# Reading a nanobody interface on a WGR domain, one replacement at a time

The target is a WGR domain-containing protein from Enterobacterales, shown here as a chain of 71 residues that may be one domain of a longer protein. WGR domains are named for a conserved tryptophan-glycine-arginine motif.

Target sequence: MPRFEKGTRFYTLTLEQDLLGDWVVVTVYGRTGSSLGQVRIHAFPDKGEAQRYFDAECVRRLKRGYLSASS

The site combines three parts of the fold. Helices supply Q51, R52, F54, D55, C58, V59, L62 and K63; a strand supplies R3 and F4; and loops supply M1, P2, L67 and S68. Its surface is therefore mixed, with greasy side chains such as F4, F54, V59, L62 and L67 lying close to charged ones such as R52, D55 and K63.

The binder is a nanobody, a single antibody domain that reaches its target mainly through three loops, CDR1, CDR2 and CDR3. Its residues are numbered sequentially along the chain, not by an antibody scheme.

Starting binder sequence: EVQLVESGGGLVQPGGSLRLSCAASGGTSSTIFIGWFRQAPGKEREFVAAIFHNTGLKAYADSVKGRFTISADNSKNTAYLQMNSLKPEDTAVYYCAKLDSGSRYDWGQGTLVTVSS

Folding the sequences together gives this model.
């Protein structure tokens, strides 16, 4: 599951297909050590649209100074 | 395991050009993006450019947009950064990084770019 971090902040993204066949981008974000995170779900009928949304969210994190996390 | 090797750094005068290469080996087929980051002395590592595998999307930091061009050669598992109109502010160690769907990424060793008259 791709993960971005900046200080104590984290942001994760997944691209999945749900039981109805829609393509779903699930984002989970918050601060490490806090139980007060957020979950956002965006559904798309087309994989291409979902993939473009997923990639755009990655770009937004990178431009805001997040780095992709290792290990 | 993924191995990343950067090359193409060097000393160049302001207004000059360089082309950086990042050769990747040993990775999975689940690449999300290959990107470039840089770190100047006394500063944090910052995003420069990325190219996304599945969509072909190219993204740039505002400070390099219009001057740098990222590209990839999938047959060679290599990403390139064409840097034109270089400024002293571009002086940094440039790192290549790859993000896979398994949430793994590796950094290369870095290649030094110095822009000075």
């Amino acid at each position: 599951m791709p993960r971005f971090e900046k200080g104590t902040r984290f942001y994760t993204l997944t691209l999945e297909q749900d039981l109805l066949g829609d393509w779903v981008v699930v984002t989970v974000y918050g601060r490490t050590g806090s139980s007060l995170g957020q979950v956002r779900i965006h559904a798309f009928p087309d994989k291409g649209e979902a993939q473009r949304y997923f990639d755009a969210e990655c770009v937004r994190r990178l431009k805001r100074g997040y780095l992709s996390a290792s290990s | 395991e993924v191995q990343l090797v950067e090359s193409g750094g060097g000393l160049v005068q302001p207004g000059g050009s360089l082309r950086l290469s990042c050769a990747a080996s040993g990775g999975t087929s689940s690449t999300i993006f290959i990107g470039w980051f840089r770190q100047a002395p006394g500063k944090e590592r910052e995003f420069v450019a990325a190219i996304f595998h599945n969509t072909g999307l190219k993204a740039y930091a505002d400070s390099v947009k219009g001057r740098f061009t990222i590209s990839a050669d999938n047959s060679k598992n290599t990403a390139y950064l064409q840097m034109n109109s270089l400024k002293p502010e571009d002086t940094a160690v440039y790192y290549c990084a790859k993000l896979d769907s398994g949430s793994r990424y590796d950094w290369g060793q870095g290649t030094l770019v110095t822009v000075s008259s």

In the starting model, CDR1 places I32 on target P2 and F54, and F33 on F4 and L62. CDR2 sets F52 against D55, C58 and V59, while T55 hydrogen-bonds to D55. In CDR3, L99 touches F4, S101 and S103 both hydrogen-bond to M1, and Y105 lies against S68 and A69. Framework residues F37 and F47 cover L62 and its neighbors.

Structures and outcomes alike are computed: a model's own score for each predicted interface decides whether a replacement helps, and no laboratory assay is involved. Each mutant carries one replacement and is compared with the current lead, which at first is the starting design.

## 1. F52I

F52 sits in CDR2, facing the target's helical residues D55, C58 and V59. What happens if this flat aromatic ring becomes isoleucine, which is still greasy but smaller and branched?

F52I is predicted to be strongly deleterious, so the starting design remains the current lead. Phenylalanine touches all three helical residues, whereas the isoleucine mutant has no reliably predicted placement on the target, and its contacts can't be read. One plausible reason is that isoleucine lacks the broad aromatic face that covers this patch.

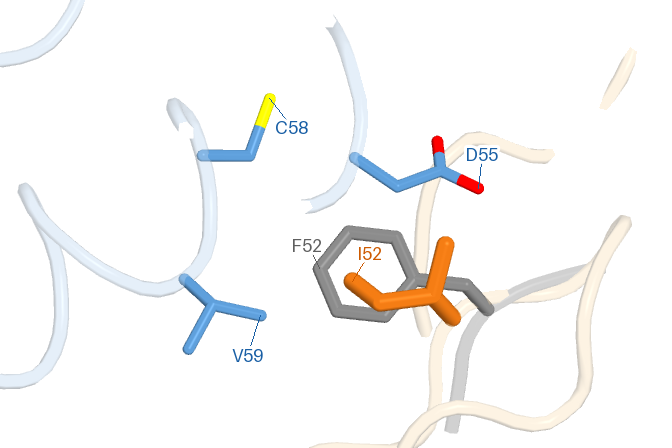
Close-up of F52I with target residues D55, C58 and V59 in blue, the old side chain in gray and the new one in orange. Dashes in these pictures mark polar contacts in a single prediction; the discussion ignores those that don't recur across predictions.

## 2. Y105W

Y105, late in CDR3, rests on target S68 and A69. Would tryptophan, a larger aromatic that can still hydrogen-bond, make better use of this edge of the site?

Y105W is predicted to be strongly beneficial, and it becomes the current lead. W105 now reaches F4, L67 and S68, and its side chain hydrogen-bonds to the backbone of R3. Elsewhere, binder R45 comes to rest on L67 and binder W107 hydrogen-bonds to S68. The larger ring probably helps by covering more of the greasy surface, though the contacts gained elsewhere may contribute too.

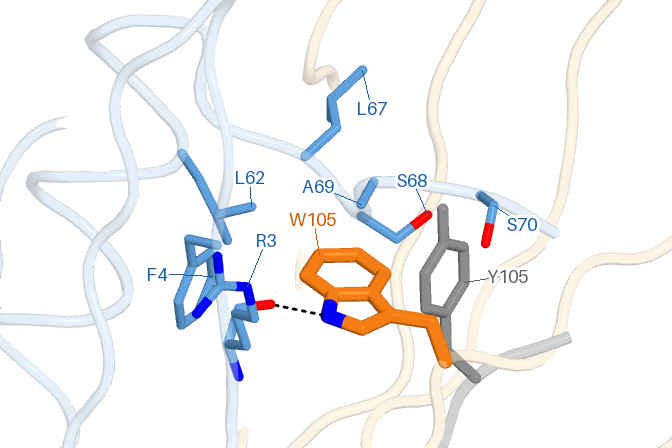
Close-up of Y105W with target residues R3, F4, L62, L67, S68, A69 and S70.

## 3. S101Y

In the current lead, S101 in CDR3 makes only marginal contact with target M1 and P2. Can a tyrosine here find something more substantial to hold?

S101Y is predicted to be beneficial, and it joins Y105W in the current lead. Y101 hydrogen-bonds to Q51 and lies against F54, two helical residues that the serine did not touch. W107 also gains contact with S68. A likely explanation is that the aromatic ring offers F54 a greasy partner, which a short polar serine cannot do.

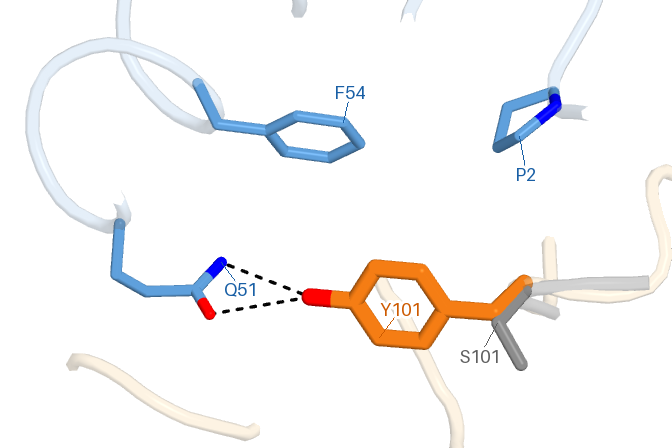
Close-up of S101Y with target residues P2, Q51 and F54.

## 4. F52I on the current lead

The lead now has W105 and Y101, so its interface differs from the one in which F52I was first tried. Does the new setting change how isoleucine fares at position 52?

Here too, F52I is predicted to be strongly deleterious, and the current lead stays unchanged. F52 was still resting on D55, C58 and V59, and the isoleucine mutant again lacks a dependable placement. The two added aromatics evidently do not make up for the lost ring in the model, which fits the idea that isoleucine covers this patch poorly.

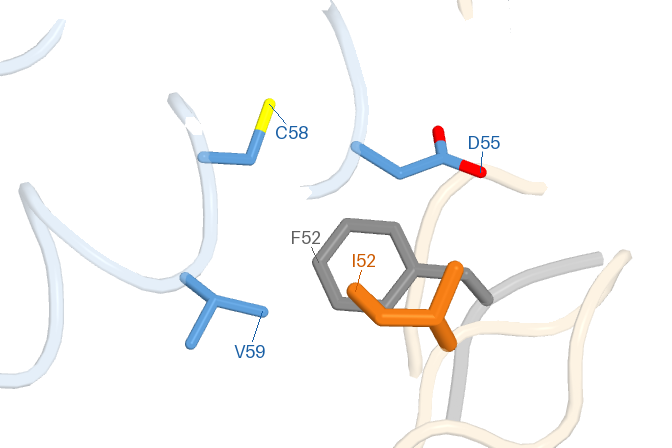
Close-up of F52I, made on the later lead, with target residues D55, C58 and V59.

## 5. F52Y

Tyrosine keeps the aromatic ring of F52 and adds a hydroxyl group. If the ring is what counts, is this a safe exchange?

F52Y is predicted to be strongly deleterious, so F52 is kept. The phenylalanine's contacts with D55, C58 and V59 give way to a mutant whose position on the target is too uncertain to interpret. Since the hydroxyl is the only addition, its extra size and polarity are the natural suspects. An aromatic ring alone does not seem to be enough here.

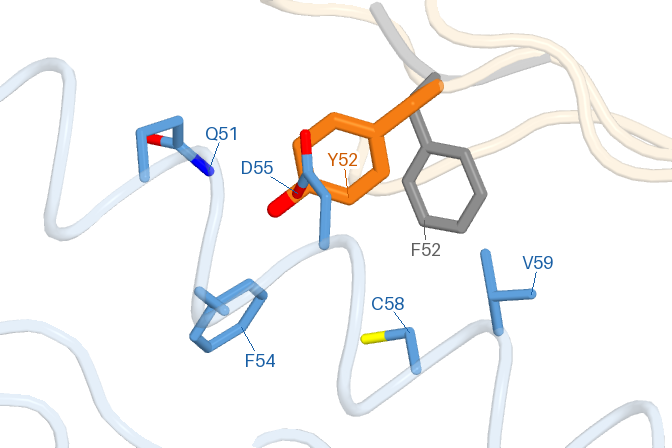
Close-up of F52Y, laid onto the earlier design's pose, with target residues Q51, F54, D55, C58 and V59.

## 6. A50L

A50 lies at the start of CDR2, just grazing target L62. Could a larger greasy side chain turn that near miss into a real contact?

A50L is predicted to be strongly deleterious, and the current lead keeps its alanine. L50 still only grazes L62, now along with V59. Binder D62 gains a salt bridge with K63, but F33 loses F4, while N54 and T55 both lose Q51. The added bulk may shift the neighboring loops, costing more contact than it brings.

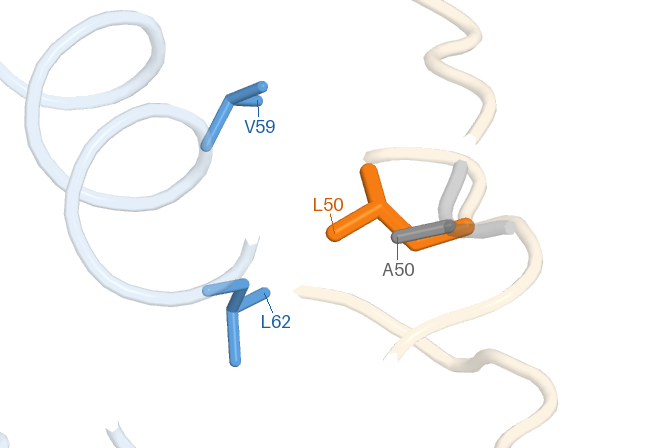
Close-up of A50L with target residues V59 and L62.

## 7. T55R

T55 in CDR2 touches target Q51 and R52 and hydrogen-bonds to D55. Would a long, positively charged arginine do better beside that acidic residue?

T55R is predicted to be deleterious, and T55 stays in the lead. R55 lies against R52 and no longer bonds to D55. L99 gains P2, but F47 loses K63 and L57 loses D55. Placing one positive charge beside another is probably unfavorable, and here the arginine ends up next to R52 without pairing with D55.

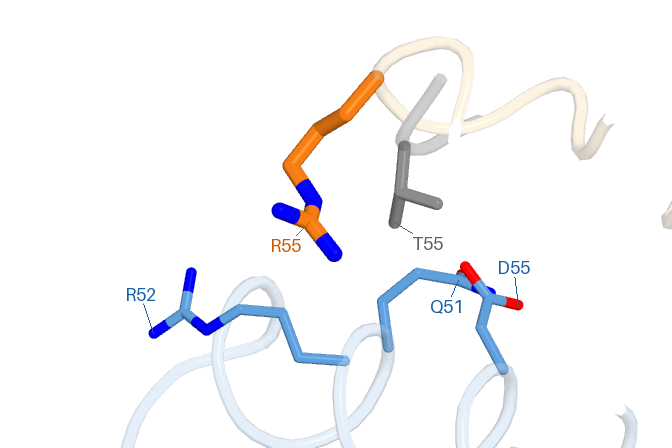
Close-up of T55R with target residues Q51, R52 and D55.

## 8. S103Y

S103 in CDR3 contacts target M1, and its side chain hydrogen-bonds to that residue's backbone. Tyrosine at position 101 found new partners; can tyrosine do the same two residues along?

S103Y is predicted to be strongly deleterious, so the lead is unchanged. The hydrogen bond disappears, and Y103 makes only slight contact with M1 and P2. The simplest inference is that a large side chain fits poorly at this point, despite the greasy residues nearby.

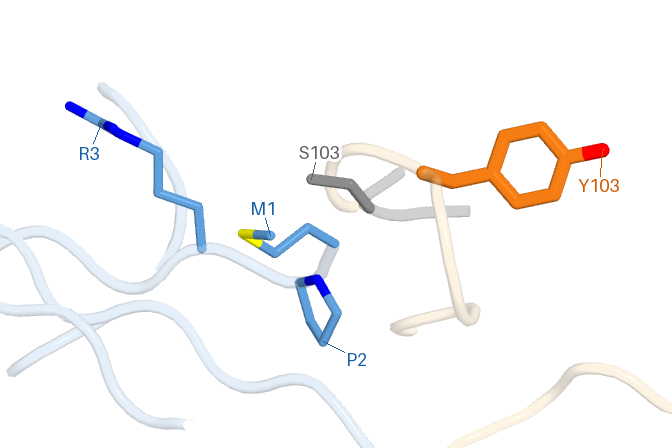
Close-up of S103Y with target residues M1, P2 and R3.

## 9. Y101I

Y101 bonds to Q51 and rests on F54. If greasy contact is the main need, can isoleucine stand in for the aromatic ring?

Y101I is predicted to be deleterious, and the current lead keeps Y101. I101 loses both Q51 and F54, and instead forms a backbone-to-backbone hydrogen bond with M1. That bond does not make up for the loss in the model. Isoleucine is greasy but has no ring, which may be why it fails to hold F54.

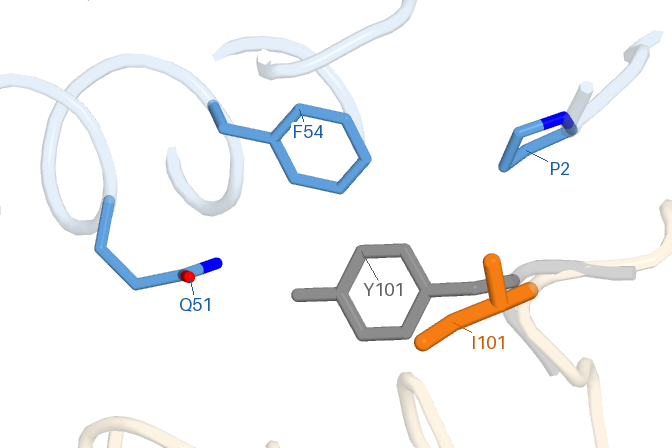
Close-up of Y101I with target residues P2, Q51 and F54.

## 10. F52E

Glutamate would replace the ring of F52 with a negatively charged side chain, facing D55, C58 and V59. Can this part of the helix accept a charge?

F52E is predicted to be strongly deleterious, and F52 remains. The aromatic contacts are replaced by no trustworthy arrangement at all. The chemistry offers a ready explanation: glutamate is poorly suited to V59, and its charge would likely be repelled by the acidic D55.

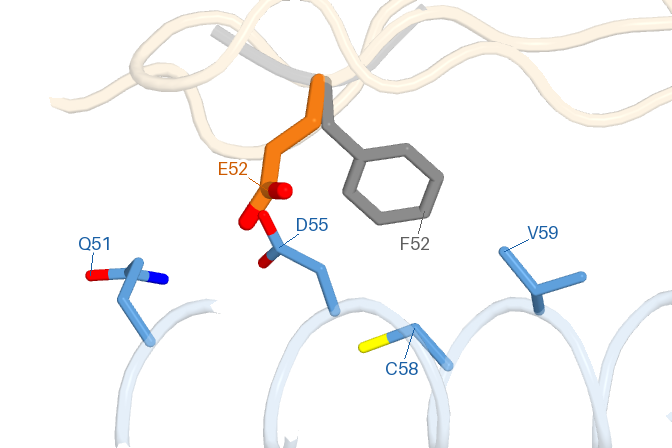
Close-up of F52E, laid onto the earlier design's pose, with target residues Q51, D55, C58 and V59.

## 11. F52L

Leucine is greasy and flexible, without isoleucine's branching next to the backbone. Might it cover the patch beneath F52 well enough?

F52L is predicted to be deleterious, though less severely than the isoleucine, tyrosine or glutamate replacements, and the current lead stands. L52 keeps D55 and V59 but loses C58. Farther away, R45 loses L67 and T55 loses Q51. Leucine appears to be a partial substitute, perhaps because it is greasy but covers less surface than the ring.

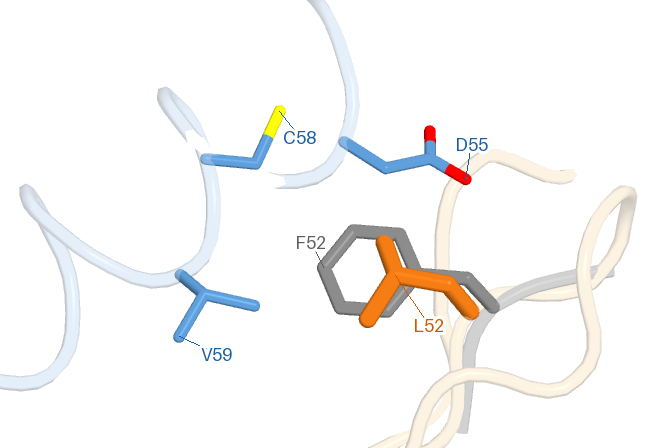
Close-up of F52L with target residues D55, C58 and V59.

## 12. S103F

Phenylalanine at 103 has tyrosine's ring without the hydroxyl. With P2, F4 and F54 in the area, does a purely greasy ring settle in where tyrosine did not?

S103F is predicted to be strongly deleterious, and S103 is retained. Yet F103 makes plenty of contact, touching P2, R3, F4, L13 and F54. Meanwhile I32 loses P2, F33 loses F4 and R45 loses L67. The bulky ring probably displaces established contacts, so a crowded neighborhood is not by itself a better interface.

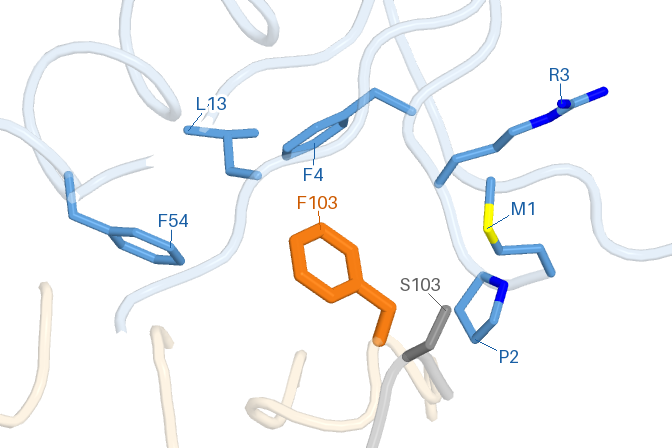
Close-up of S103F with target residues M1, P2, R3, F4, L13 and F54.

## 13. Y101F

This replacement removes only the hydroxyl from Y101, which hydrogen-bonds to Q51 and lies against F54. How much does that hydroxyl matter?

Y101F is predicted to be neutral, and with no clear gain the current lead keeps tyrosine. F101 gives up the bond to Q51 but holds its contact with F54. This suggests that the ring does most of the work at position 101, and that the hydrogen bond adds little in the model.

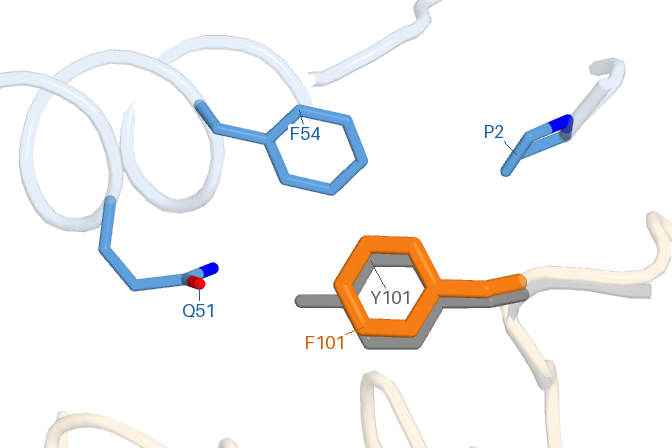
Close-up of Y101F with target residues P2, Q51 and F54.

## 14. Y101A

Alanine goes further and removes the ring as well. Can the rest of the interface carry on without it?

Y101A is predicted to be deleterious, so Y101 stays. A101 loses both Q51 and F54, and it only skims M1 and P2. Since phenylalanine held its own here, the missing ring is a more likely cause than the missing hydroxyl.

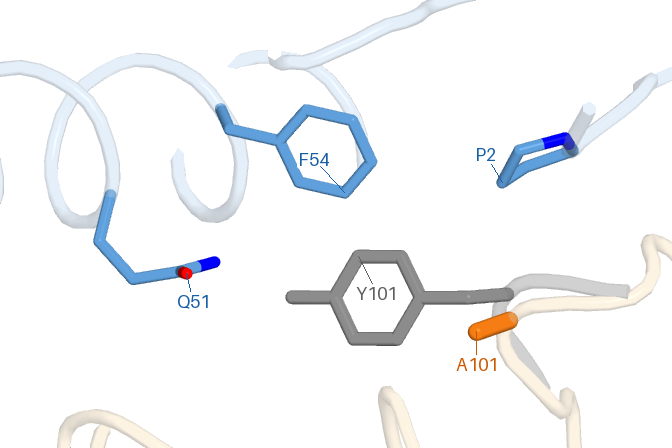
Close-up of Y101A with target residues P2, Q51 and F54.

## 15. S103G

Glycine has no side chain beyond a hydrogen, so S103 would have to give up its side-chain bond to the backbone of M1. Is that bond worth keeping?

S103G is predicted to be beneficial, and it enters the current lead beside Y101 and W105. G103 barely meets M1 and P2, but its neighbor G102 forms a backbone-to-backbone hydrogen bond with M1. Glycine's small size and flexibility may let the loop sit closer to M1, in keeping with the poor showing of both large rings at this position.

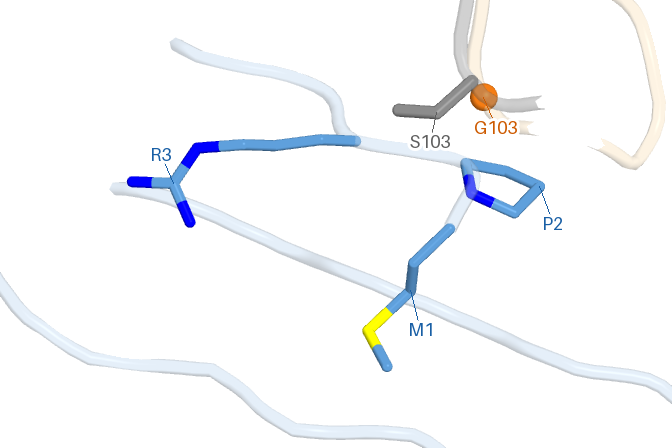
Close-up of S103G with target residues M1, P2 and R3.

## 16. Y101I on the current lead

With glycine at 103, the loop around Y101 may have more freedom. Does isoleucine at 101 now become acceptable?

Y101I is again predicted to be deleterious, and the lead keeps Y101. I101 loses Q51 and F54, retaining only a faint touch on P2, while T55 gains R52. As before, a greasy side chain without a ring seems unable to replace the aromatic contact with F54.

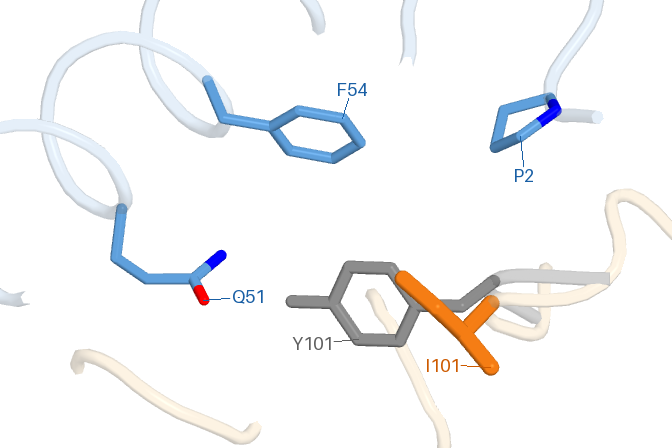
Close-up of Y101I, made on the later lead, with target residues P2, Q51 and F54.

## 17. F52P

Proline is compact and stiffens the backbone. Can it take the place of F52 against D55, C58 and V59?

F52P is predicted to be strongly deleterious, and the current lead is kept. P52 holds only V59. I32 moves onto D55 and C58, losing P2, and T55 gains R52, but F33 loses F4 and R45 loses L67. Proline's small surface and rigidity probably both count against it.

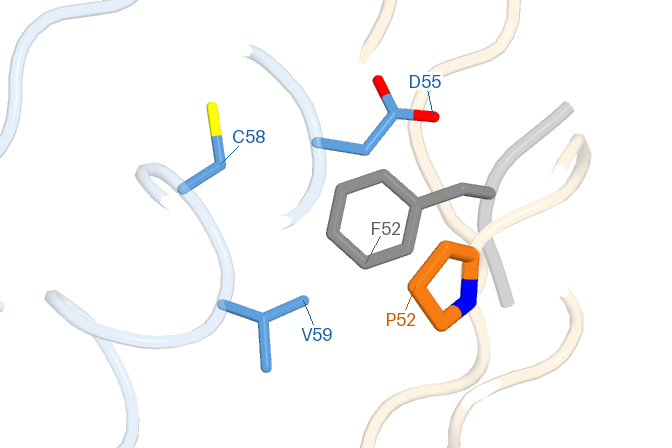
Close-up of F52P with target residues D55, C58 and V59.

## What this target wants from a binder

The overall best is the last lead, which carries S101Y, S103G and Y105W. Taken together, these are predicted to be strongly beneficial relative to the start, although whether the design really binds is unknown.

Final binder sequence: EVQLVESGGGLVQPGGSLRLSCAASGGTSSTIFIGWFRQAPGKEREFVAAIFHNTGLKAYADSVKGRFTISADNSKNTAYLQMNSLKPEDTAVYYCAKLDYGGRWDWGQGTLVTVSS

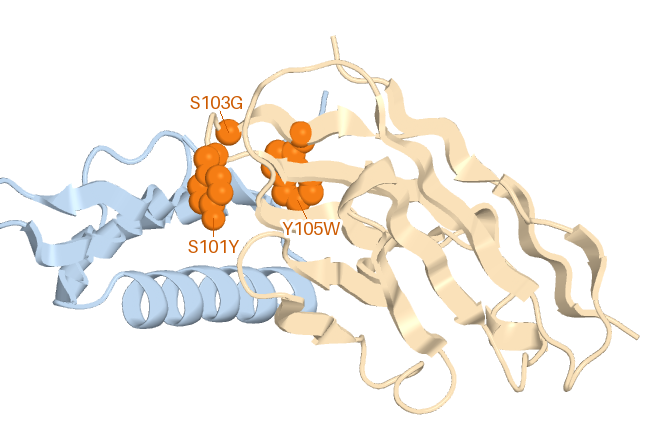
The whole final complex, with the target in pale blue, the binder in pale orange, and the side chains that differ from the start as orange spheres.

The predictions favor phenylalanine at binder position 52, where it covers D55, C58 and V59. Every replacement tried there loses ground. Leucine loses least, while a hydroxyl, a charge, a branched side chain or proline costs more.

At 101, they favor an aromatic ring against F54. Tyrosine and phenylalanine score alike, so the bond to Q51 looks optional, while isoleucine and alanine fall short. At 105, tryptophan is preferred to tyrosine, the only other residue seen there, and it spans F4, L67 and S68 while bonding to the backbone of R3.

Position 103, beside M1, calls for something small. Glycine is favored over serine, and bulky rings are best avoided even when they make many contacts. Single trials also advise against leucine at 50 and against arginine at 55, where threonine bonds to D55 and a positive charge would meet R52.

Other residues, including I32, F33, F37, F47 and L99, contact the target in the final model but were never varied, so their importance is untested. The broader lesson is to match each side chain to its patch, and to check what a new contact costs the rest of the interface.